# Designing a nanobody against an ANTAR domain-containing protein

The target is an ANTAR domain-containing protein from Streptosporangiaceae.

Target sequence: MLSKPENAEFIASARGQLASGVALDDILLAMKETGFTPIDCIRAIIDLTGRPLAEAQATLIHSPAWAHLDT

Starting nanobody, numbered sequentially along the chain: QVQLQESGGGLVAAGGSLRLSCAASGNTSNIKVMGWYRQAPGKERELVASIHRVGITNYADSVKGRFTISRDNAKNTVYLAMASLKPEDTAVYYCAATSRRGRGYMPYRVSDMDYWGQGTQVTVSS

Folding the sequences together gives this model.
Amino acid sequence: MLSKPENAEFIASARGQLASGVALDDILLAMKETGFTPIDCIRAIIDLTGRPLAEAQATLIHSPAWAHLDT
Amino acid sequence: QVQLQESGGGLVAAGGSLRLSCAASGNTSNIKVMGWYRQAPGKERELVASIHRVGITNYADSVKGRFTISRDNAKNTVYLAMASLKPEDTAVYYCAATSRRGRGYMPYRVSDMDYWGQGTQVTVSS
């Protein structure tokens, strides 16, 4: 599924924060707090890291912010 | 309980710059997002810019490239640097903060904000 246009500004800002040294886990927490769905968060992980889908899903599930999701 | 105190408003010529500050005090540890909203006479209050505690930002289209929001976490203070000011930027500027989870929308609505400052007037003369 394609990223929603309304998330483009968030993703651009998140990429800048990662480049300045903010941890990916903190970005994932911010996505949860902002109200991203798990699917939109997986799309964002792919965009931010270049990981393939399966690795992005694993990244989400293993993150402190998103742990214990029903799959 | 969170208290928000704005400062830095005033009168400035078109093309000029101002920097607004908002200091948060009280039980601030659960604040996720802070932002600036503005209300011109006869208009609804509208988002100007917001910043998440990790530093992720969002801007209204009308201010992109001219305004910059930033945060000093040690001081619990958020700033709005306004450049290239136009008469249409004239408004009361309000600081706002929330501990609520967002709705999945990039802009936080007025109704999503838990706490509000008293407002500071910004007037841009031609």

All structures and outcomes here are computed, and none has been measured in an experiment.

1. What does R100S do in the binder's CDR3 loop? Predicted binding is about the same as for the starting design, which remains the reference, the best design so far. Arginine only grazes the target's E33, as does serine, so the positive charge seems to add little. Binder Y108 loses its hydrogen bond to the E33 backbone at no evident cost.

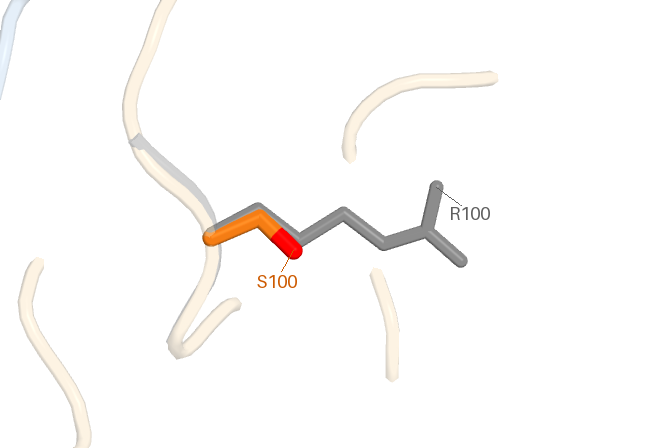
R100S, with no target residue near enough to draw; close-ups show old side chains in gray, new ones in orange and target residues in blue. The close-ups each come from a single predicted structure, whose polar contacts are dashed; the text follows the consensus of the predictions, so the two can differ.

2. How does Y105P, further along CDR3, fare? It brings a predicted gain and becomes the reference. Tyrosine only brushes the target's T34, whereas proline rests against target N7 and F36. Its compact ring may fit this spot more closely, and it may also steady the loop.

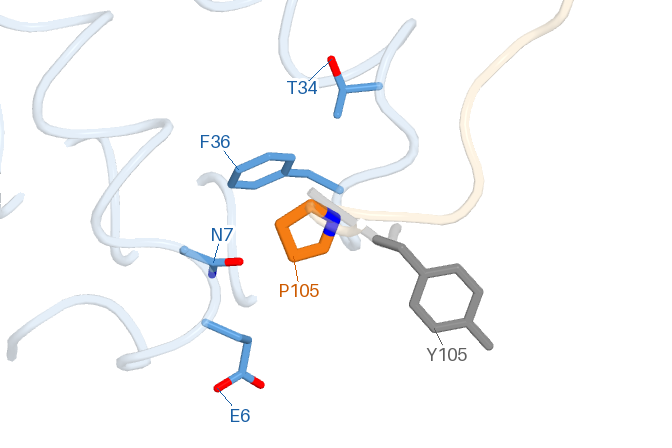
Y105P beside target E6, N7, T34 and F36.

3. What happens with N58D in CDR2 plus G102R and G104L in CDR3? The mutant is predicted to bind far more weakly, and the model cannot place it reliably. In the reference, N58 hydrogen-bonds to target E9, while the glycines bond backbone to backbone with target E33 and T34. Aspartate could repel E9, and large side chains could crowd the loop's close approach, but the effects cannot be separated.

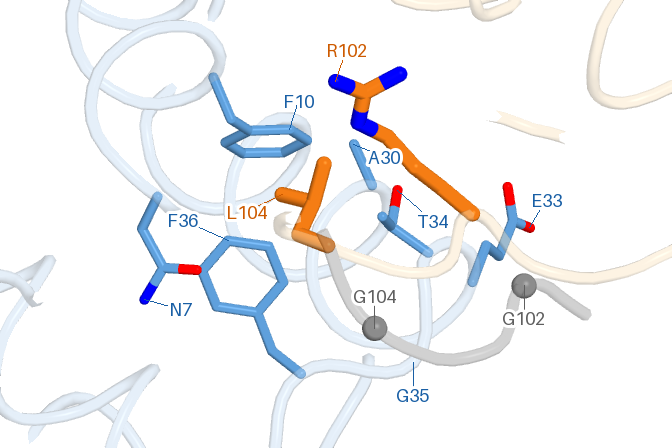
G102R and G104L laid onto the reference pose, near target F10, E33, T34 and F36.

4. What comes of H52Y in CDR2? The result is a large predicted loss. Histidine lies against target A30 and hydrogen-bonds to E33. Tyrosine instead meets target F10 and T34, bonding to the latter, and the binder's K32 gains a salt bridge to E33. These new contacts apparently fail to replace the smaller ring's fit beside A30 and E33.

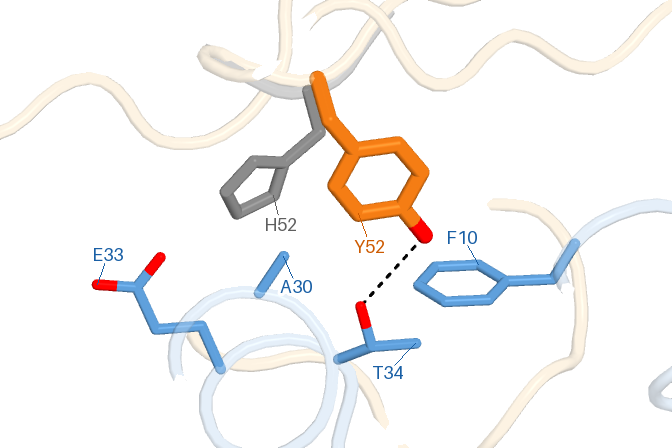
H52Y among target F10, A30, E33 and T34.

5. Does T57S in CDR2 make a difference? Hardly any is predicted, and the reference stays. Threonine hydrogen-bonds to target S13 through both backbone and side chain, while serine keeps only the backbone bond. Binder I56 also picks up contact with target I27. The side-chain bond at 57 looks dispensable.

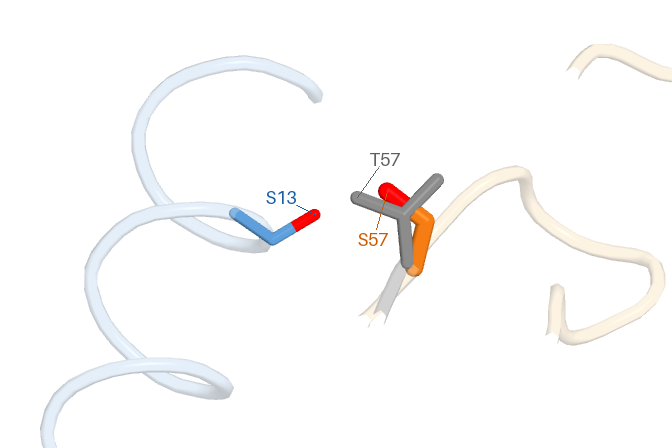
T57S next to target S13.

6. And T57H at the same position? Predicted binding again holds level, so the swap is not kept. Histidine makes the same bonds to target S13 as threonine. Binder H52 and I56 gain contact with target E33 and I27, respectively, while binder N58 and R103 lose their bonds to E9 and T34. Position 57 seems to accept polar residues of quite different sizes.

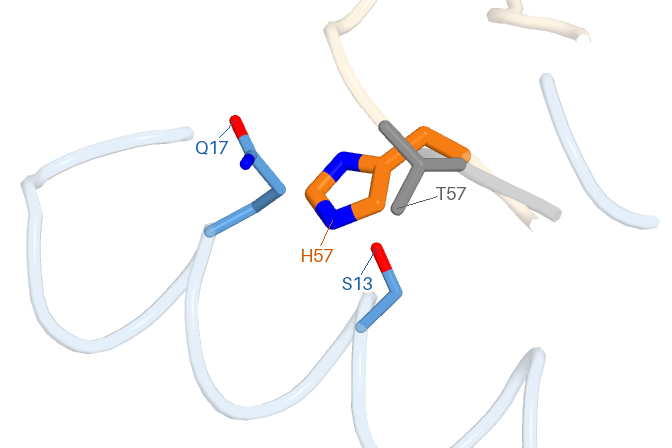
T57H near target S13 and Q17.

7. What is the effect of R101F in CDR3? This mutant is predicted to bind more tightly and takes over as the reference. Arginine hydrogen-bonds to the backbone of the target's K32 and leans on E33. Phenylalanine lies against both residues, though binder R103 loses its backbone bond to target T34. The ring probably covers the hydrocarbon parts of K32 and E33 without bringing a positive charge near the lysine.

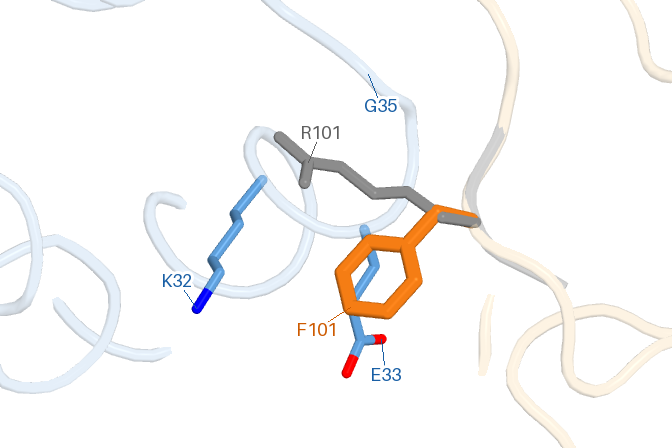
R101F alongside target K32, E33 and G35.

8. How does the interface respond to I56R in CDR2? Predicted binding falls sharply, and no dependable complex emerges. Isoleucine nestles against target F10, A14 and I27, a hydrophobic patch. Arginine is likely too long for it, and burying a charge there would be costly.

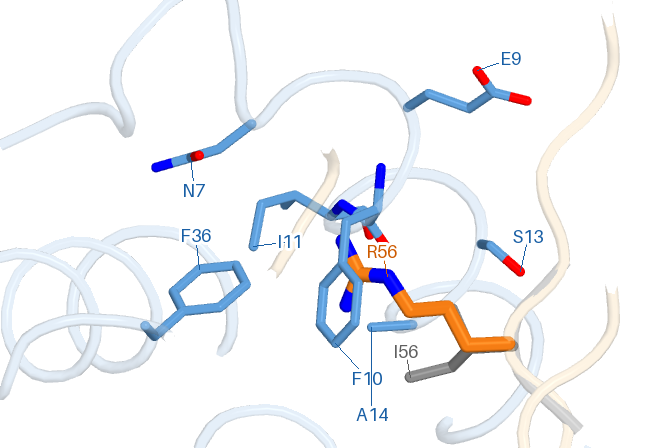
I56R laid onto the reference pose, near target F10, S13, A14 and F36.

9. What about R53L in CDR2 with F101R and P105R in CDR3? Together they give a large predicted loss, with the binder's position left uncertain. Leucine cannot form R53's salt bridge to target E33. The other swaps remove the phenylalanine against target K32 and E33 and the proline against N7 and F36. Any of these could contribute.

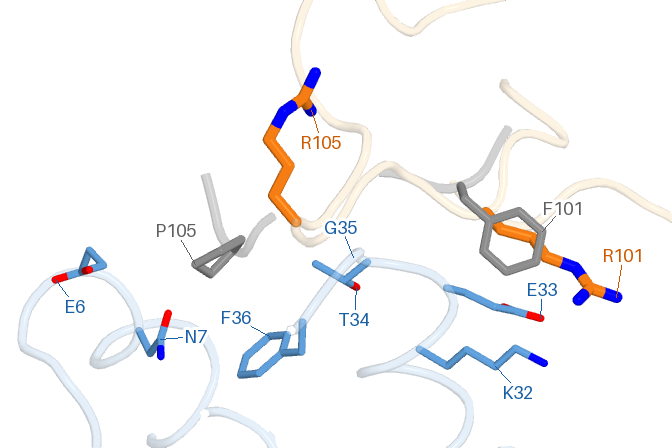
F101R and P105R laid onto the reference pose, near target N7, K32, E33 and F36.

10. What does G55T do in CDR2? The mutant is expected to bind much more weakly, and the model settles on no trustworthy arrangement. The glycine's backbone hydrogen-bonds to target Q17. A branched side chain may crowd that approach or resist a backbone shape that glycine adopts easily.

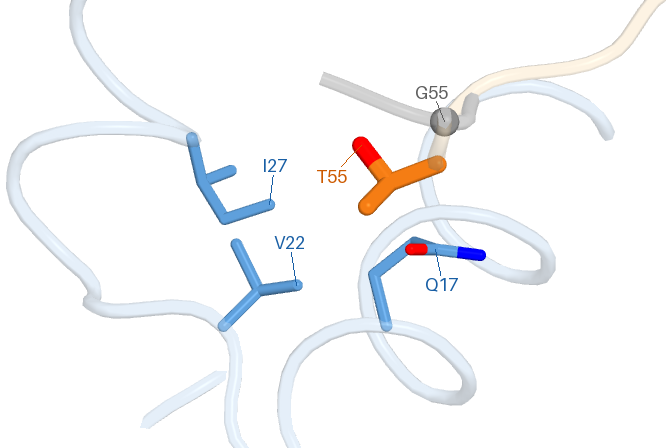
G55T laid onto the reference pose, near target Q17, V22 and I27.

11. How do G55L, F101V and Y108H behave together? They produce a steep predicted loss, with no reliable placement. In the reference, G55 bonds to target Q17, F101 covers target K32 and E33, and Y108 bonds to the E33 backbone. Given G55T, replacing the glycine is a plausible cause, although the shorter side chains at 101 and 108 may also matter.

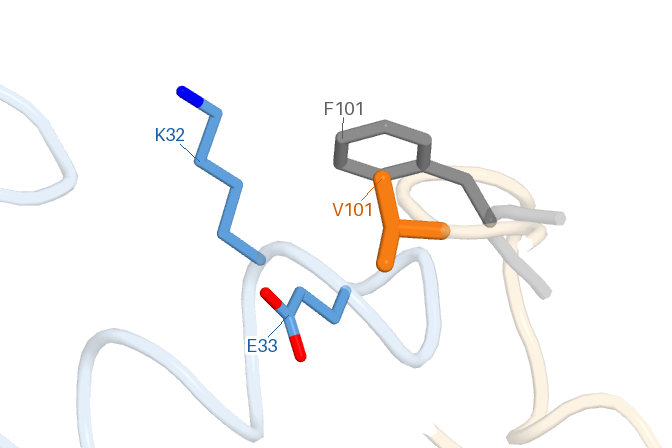
F101V laid onto the reference pose, beside target K32 and E33.

12. What follows from K32Y in the binder's CDR1, with P105R and Y108R in CDR3? The combination is predicted to bind more weakly. Y32 keeps the lysine's contact with target E33 and adds a bond to its backbone, while R108 loses the tyrosine's bond there. R105 trades proline's packing against target N7 and F36 for a backbone bond to T34. Elsewhere, binder V54, I56 and R103 gain contacts and N58 loses its bond to target E9. With changes in both directions, the contacts single out no cause.

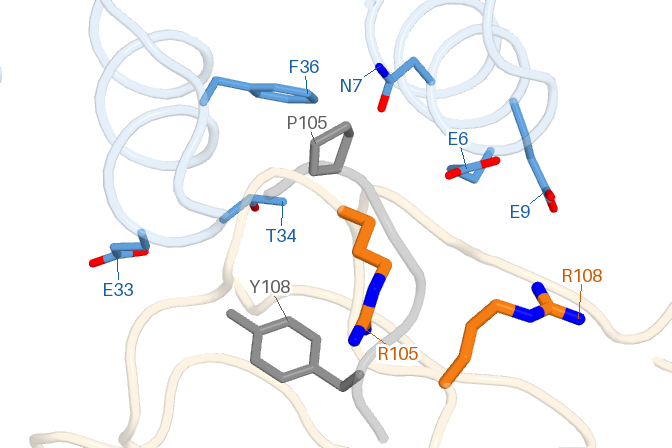
P105R and Y108R near target N7, E9, E33, T34 and F36.

13. Where does H52W lead? It leads to a large predicted loss and a complex the model cannot pin down. Histidine fits against target A30 and E33 and bonds to the glutamate. Tryptophan, like tyrosine, is bigger, which suggests that size and the position of the hydrogen-bond donor both matter here.

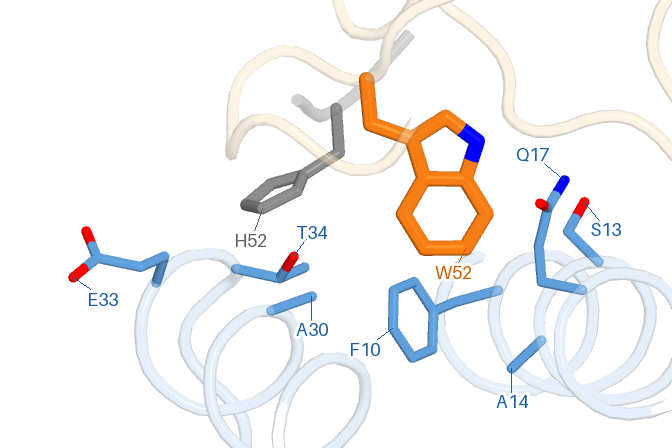
H52W laid onto the reference pose, among target F10, A30, E33 and T34.

14. What do F101R, P105F and V110A do to CDR3? Binding is predicted to be far weaker. R101 still lies against target K32 and E33, but puts its positive charge near the lysine's. F105 only skims target N7, losing proline's fit against N7 and F36, and neither residue at 110 makes lasting contact. Repulsion and poorer packing may outweigh the new contacts of binder V54 and I56 with target A30 and S13.

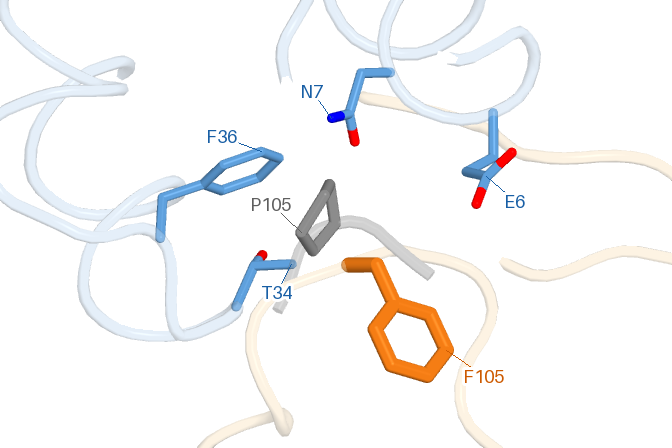
P105F beside target E6, N7, T34 and F36.

15. Does N58S in CDR2 change anything? The prediction is essentially unchanged, and the reference stands. Serine keeps the hydrogen bond to target E9 but lacks asparagine's packing against it, and binder K64 loses its salt bridge to E9. A small neutral donor appears sufficient.

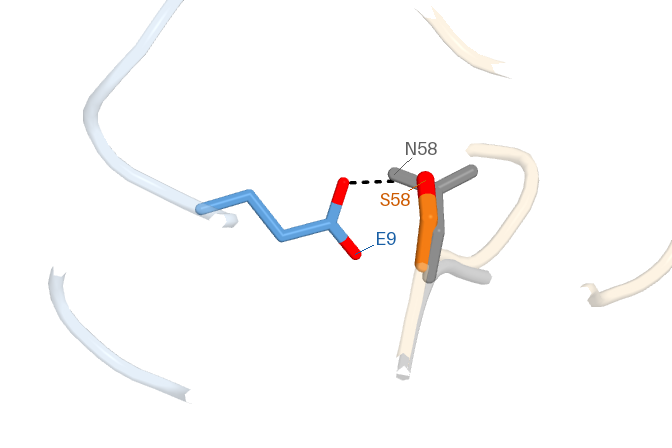
N58S next to target E9.

16. What if N58S comes with P105Y and M106F? This mutant shows a predicted gain, and all three swaps enter the reference. S58 bonds to and touches target E9, as asparagine does, while the restored Y105 gives up proline's packing and just grazes target T34. M106 has no stable contact in the previous reference, but F106 presses against target F10 and T34. Binder V54, I56 and R103 also gain contacts with target A30, S13 and T34, respectively. Aromatic packing at 106 is a plausible source of the gain, though no mutant isolates M106F.

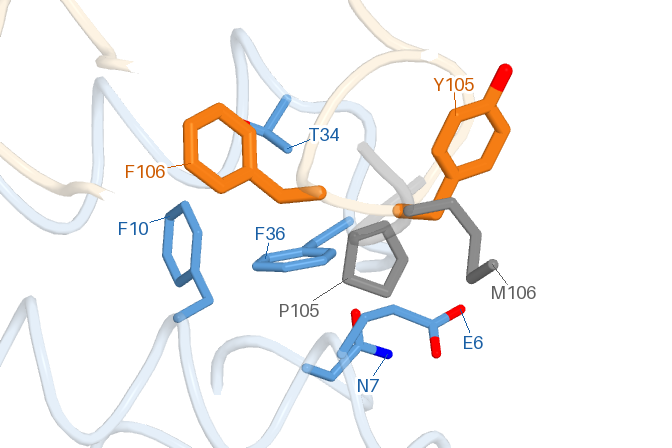
P105Y and M106F near target N7, F10, T34 and F36.

17. How does G55T fare in this background? It again gives a large predicted loss. Threonine keeps the glycine's backbone bond to target Q17, and binder H52 and Y108 even gain contacts with target E33. The contacts therefore do not explain the result, though backbone strain or crowding would fit every replacement tried at 55.

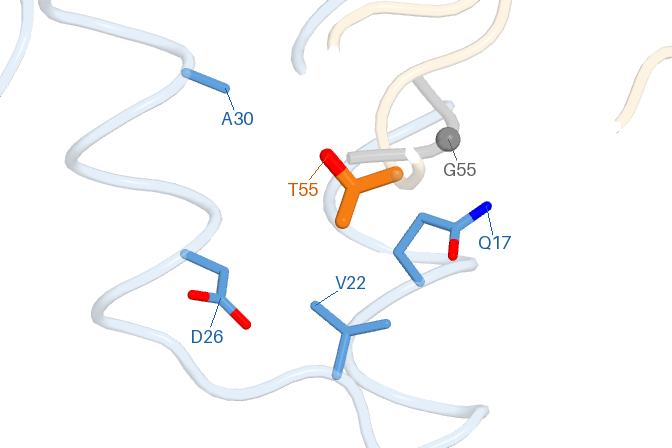
G55T near target Q17, V22, D26 and A30.

18. What does the added hydroxyl of F106Y do? The mutant is predicted to bind more weakly and is not kept. Both rings lie against target F10 and T34. Binder V54 and I56 lose contact with target A30 and S13, while I56 gains I27 and Y108 bonds to the E33 backbone. The hydroxyl finds no bonding partner on the target and may nudge CDR2 out of its preferred fit.

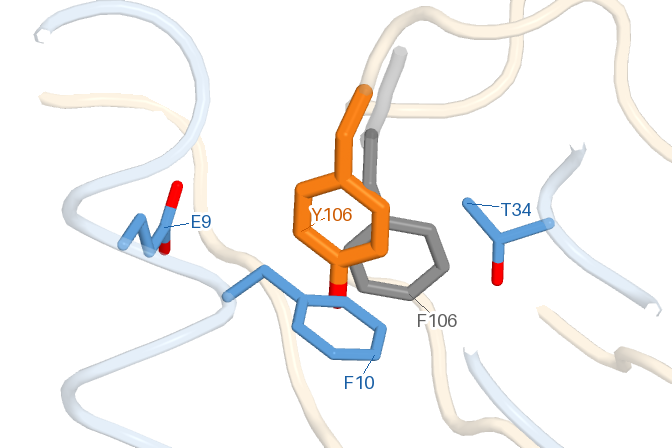
F106Y beside target E9, F10 and T34.

The best design overall is mutant 16, which is predicted to bind far more tightly than the start, with a confidently modelled interface. It carries N58S, R101F and M106F, and position 105 is back to tyrosine.

Final sequence: QVQLQESGGGLVAAGGSLRLSCAASGNTSNIKVMGWYRQAPGKERELVASIHRVGITSYADSVKGRFTISRDNAKNTVYLAMASLKPEDTAVYYCAATSRFGRGYFPYRVSDMDYWGQGTQVTVSS

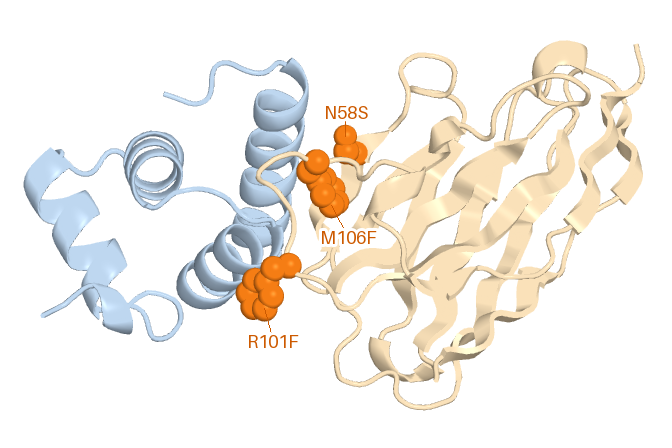
The whole final complex, with the target in pale blue, the binder in pale orange and side chains that differ from the start as orange spheres.

What does this target want from a binder? The predictions favor a close-fitting CDR2, with histidine at 52 against target A30 and E33, glycine at 55 beside Q17, and hydrophobic isoleucine at 56 against F10 and A14. Positions 57 and 58 tolerate other neutral polar residues that keep a bond to target S13 and E9, respectively. Binder R53 and K64 form salt bridges to target E33 and E9, although neither is swapped on its own.

In CDR3, the predictions favor phenylalanine at 101 over target K32 and E33, and phenylalanine at 106 against F10 and T34. Between them, binder G102, R103 and G104 hold target E33 and T34 through backbone bonds, so the glycines are sensibly left alone. Proline helps at 105 in the starting background but is absent from the best design.

The models argue against larger rings at 52, side chains at 55, arginine at 56 or 101, and tyrosine at 106. Extra hydrogen bonds alone do not ensure tighter predicted binding, and this surface seems to reward side chains that fit without disturbing their neighbors.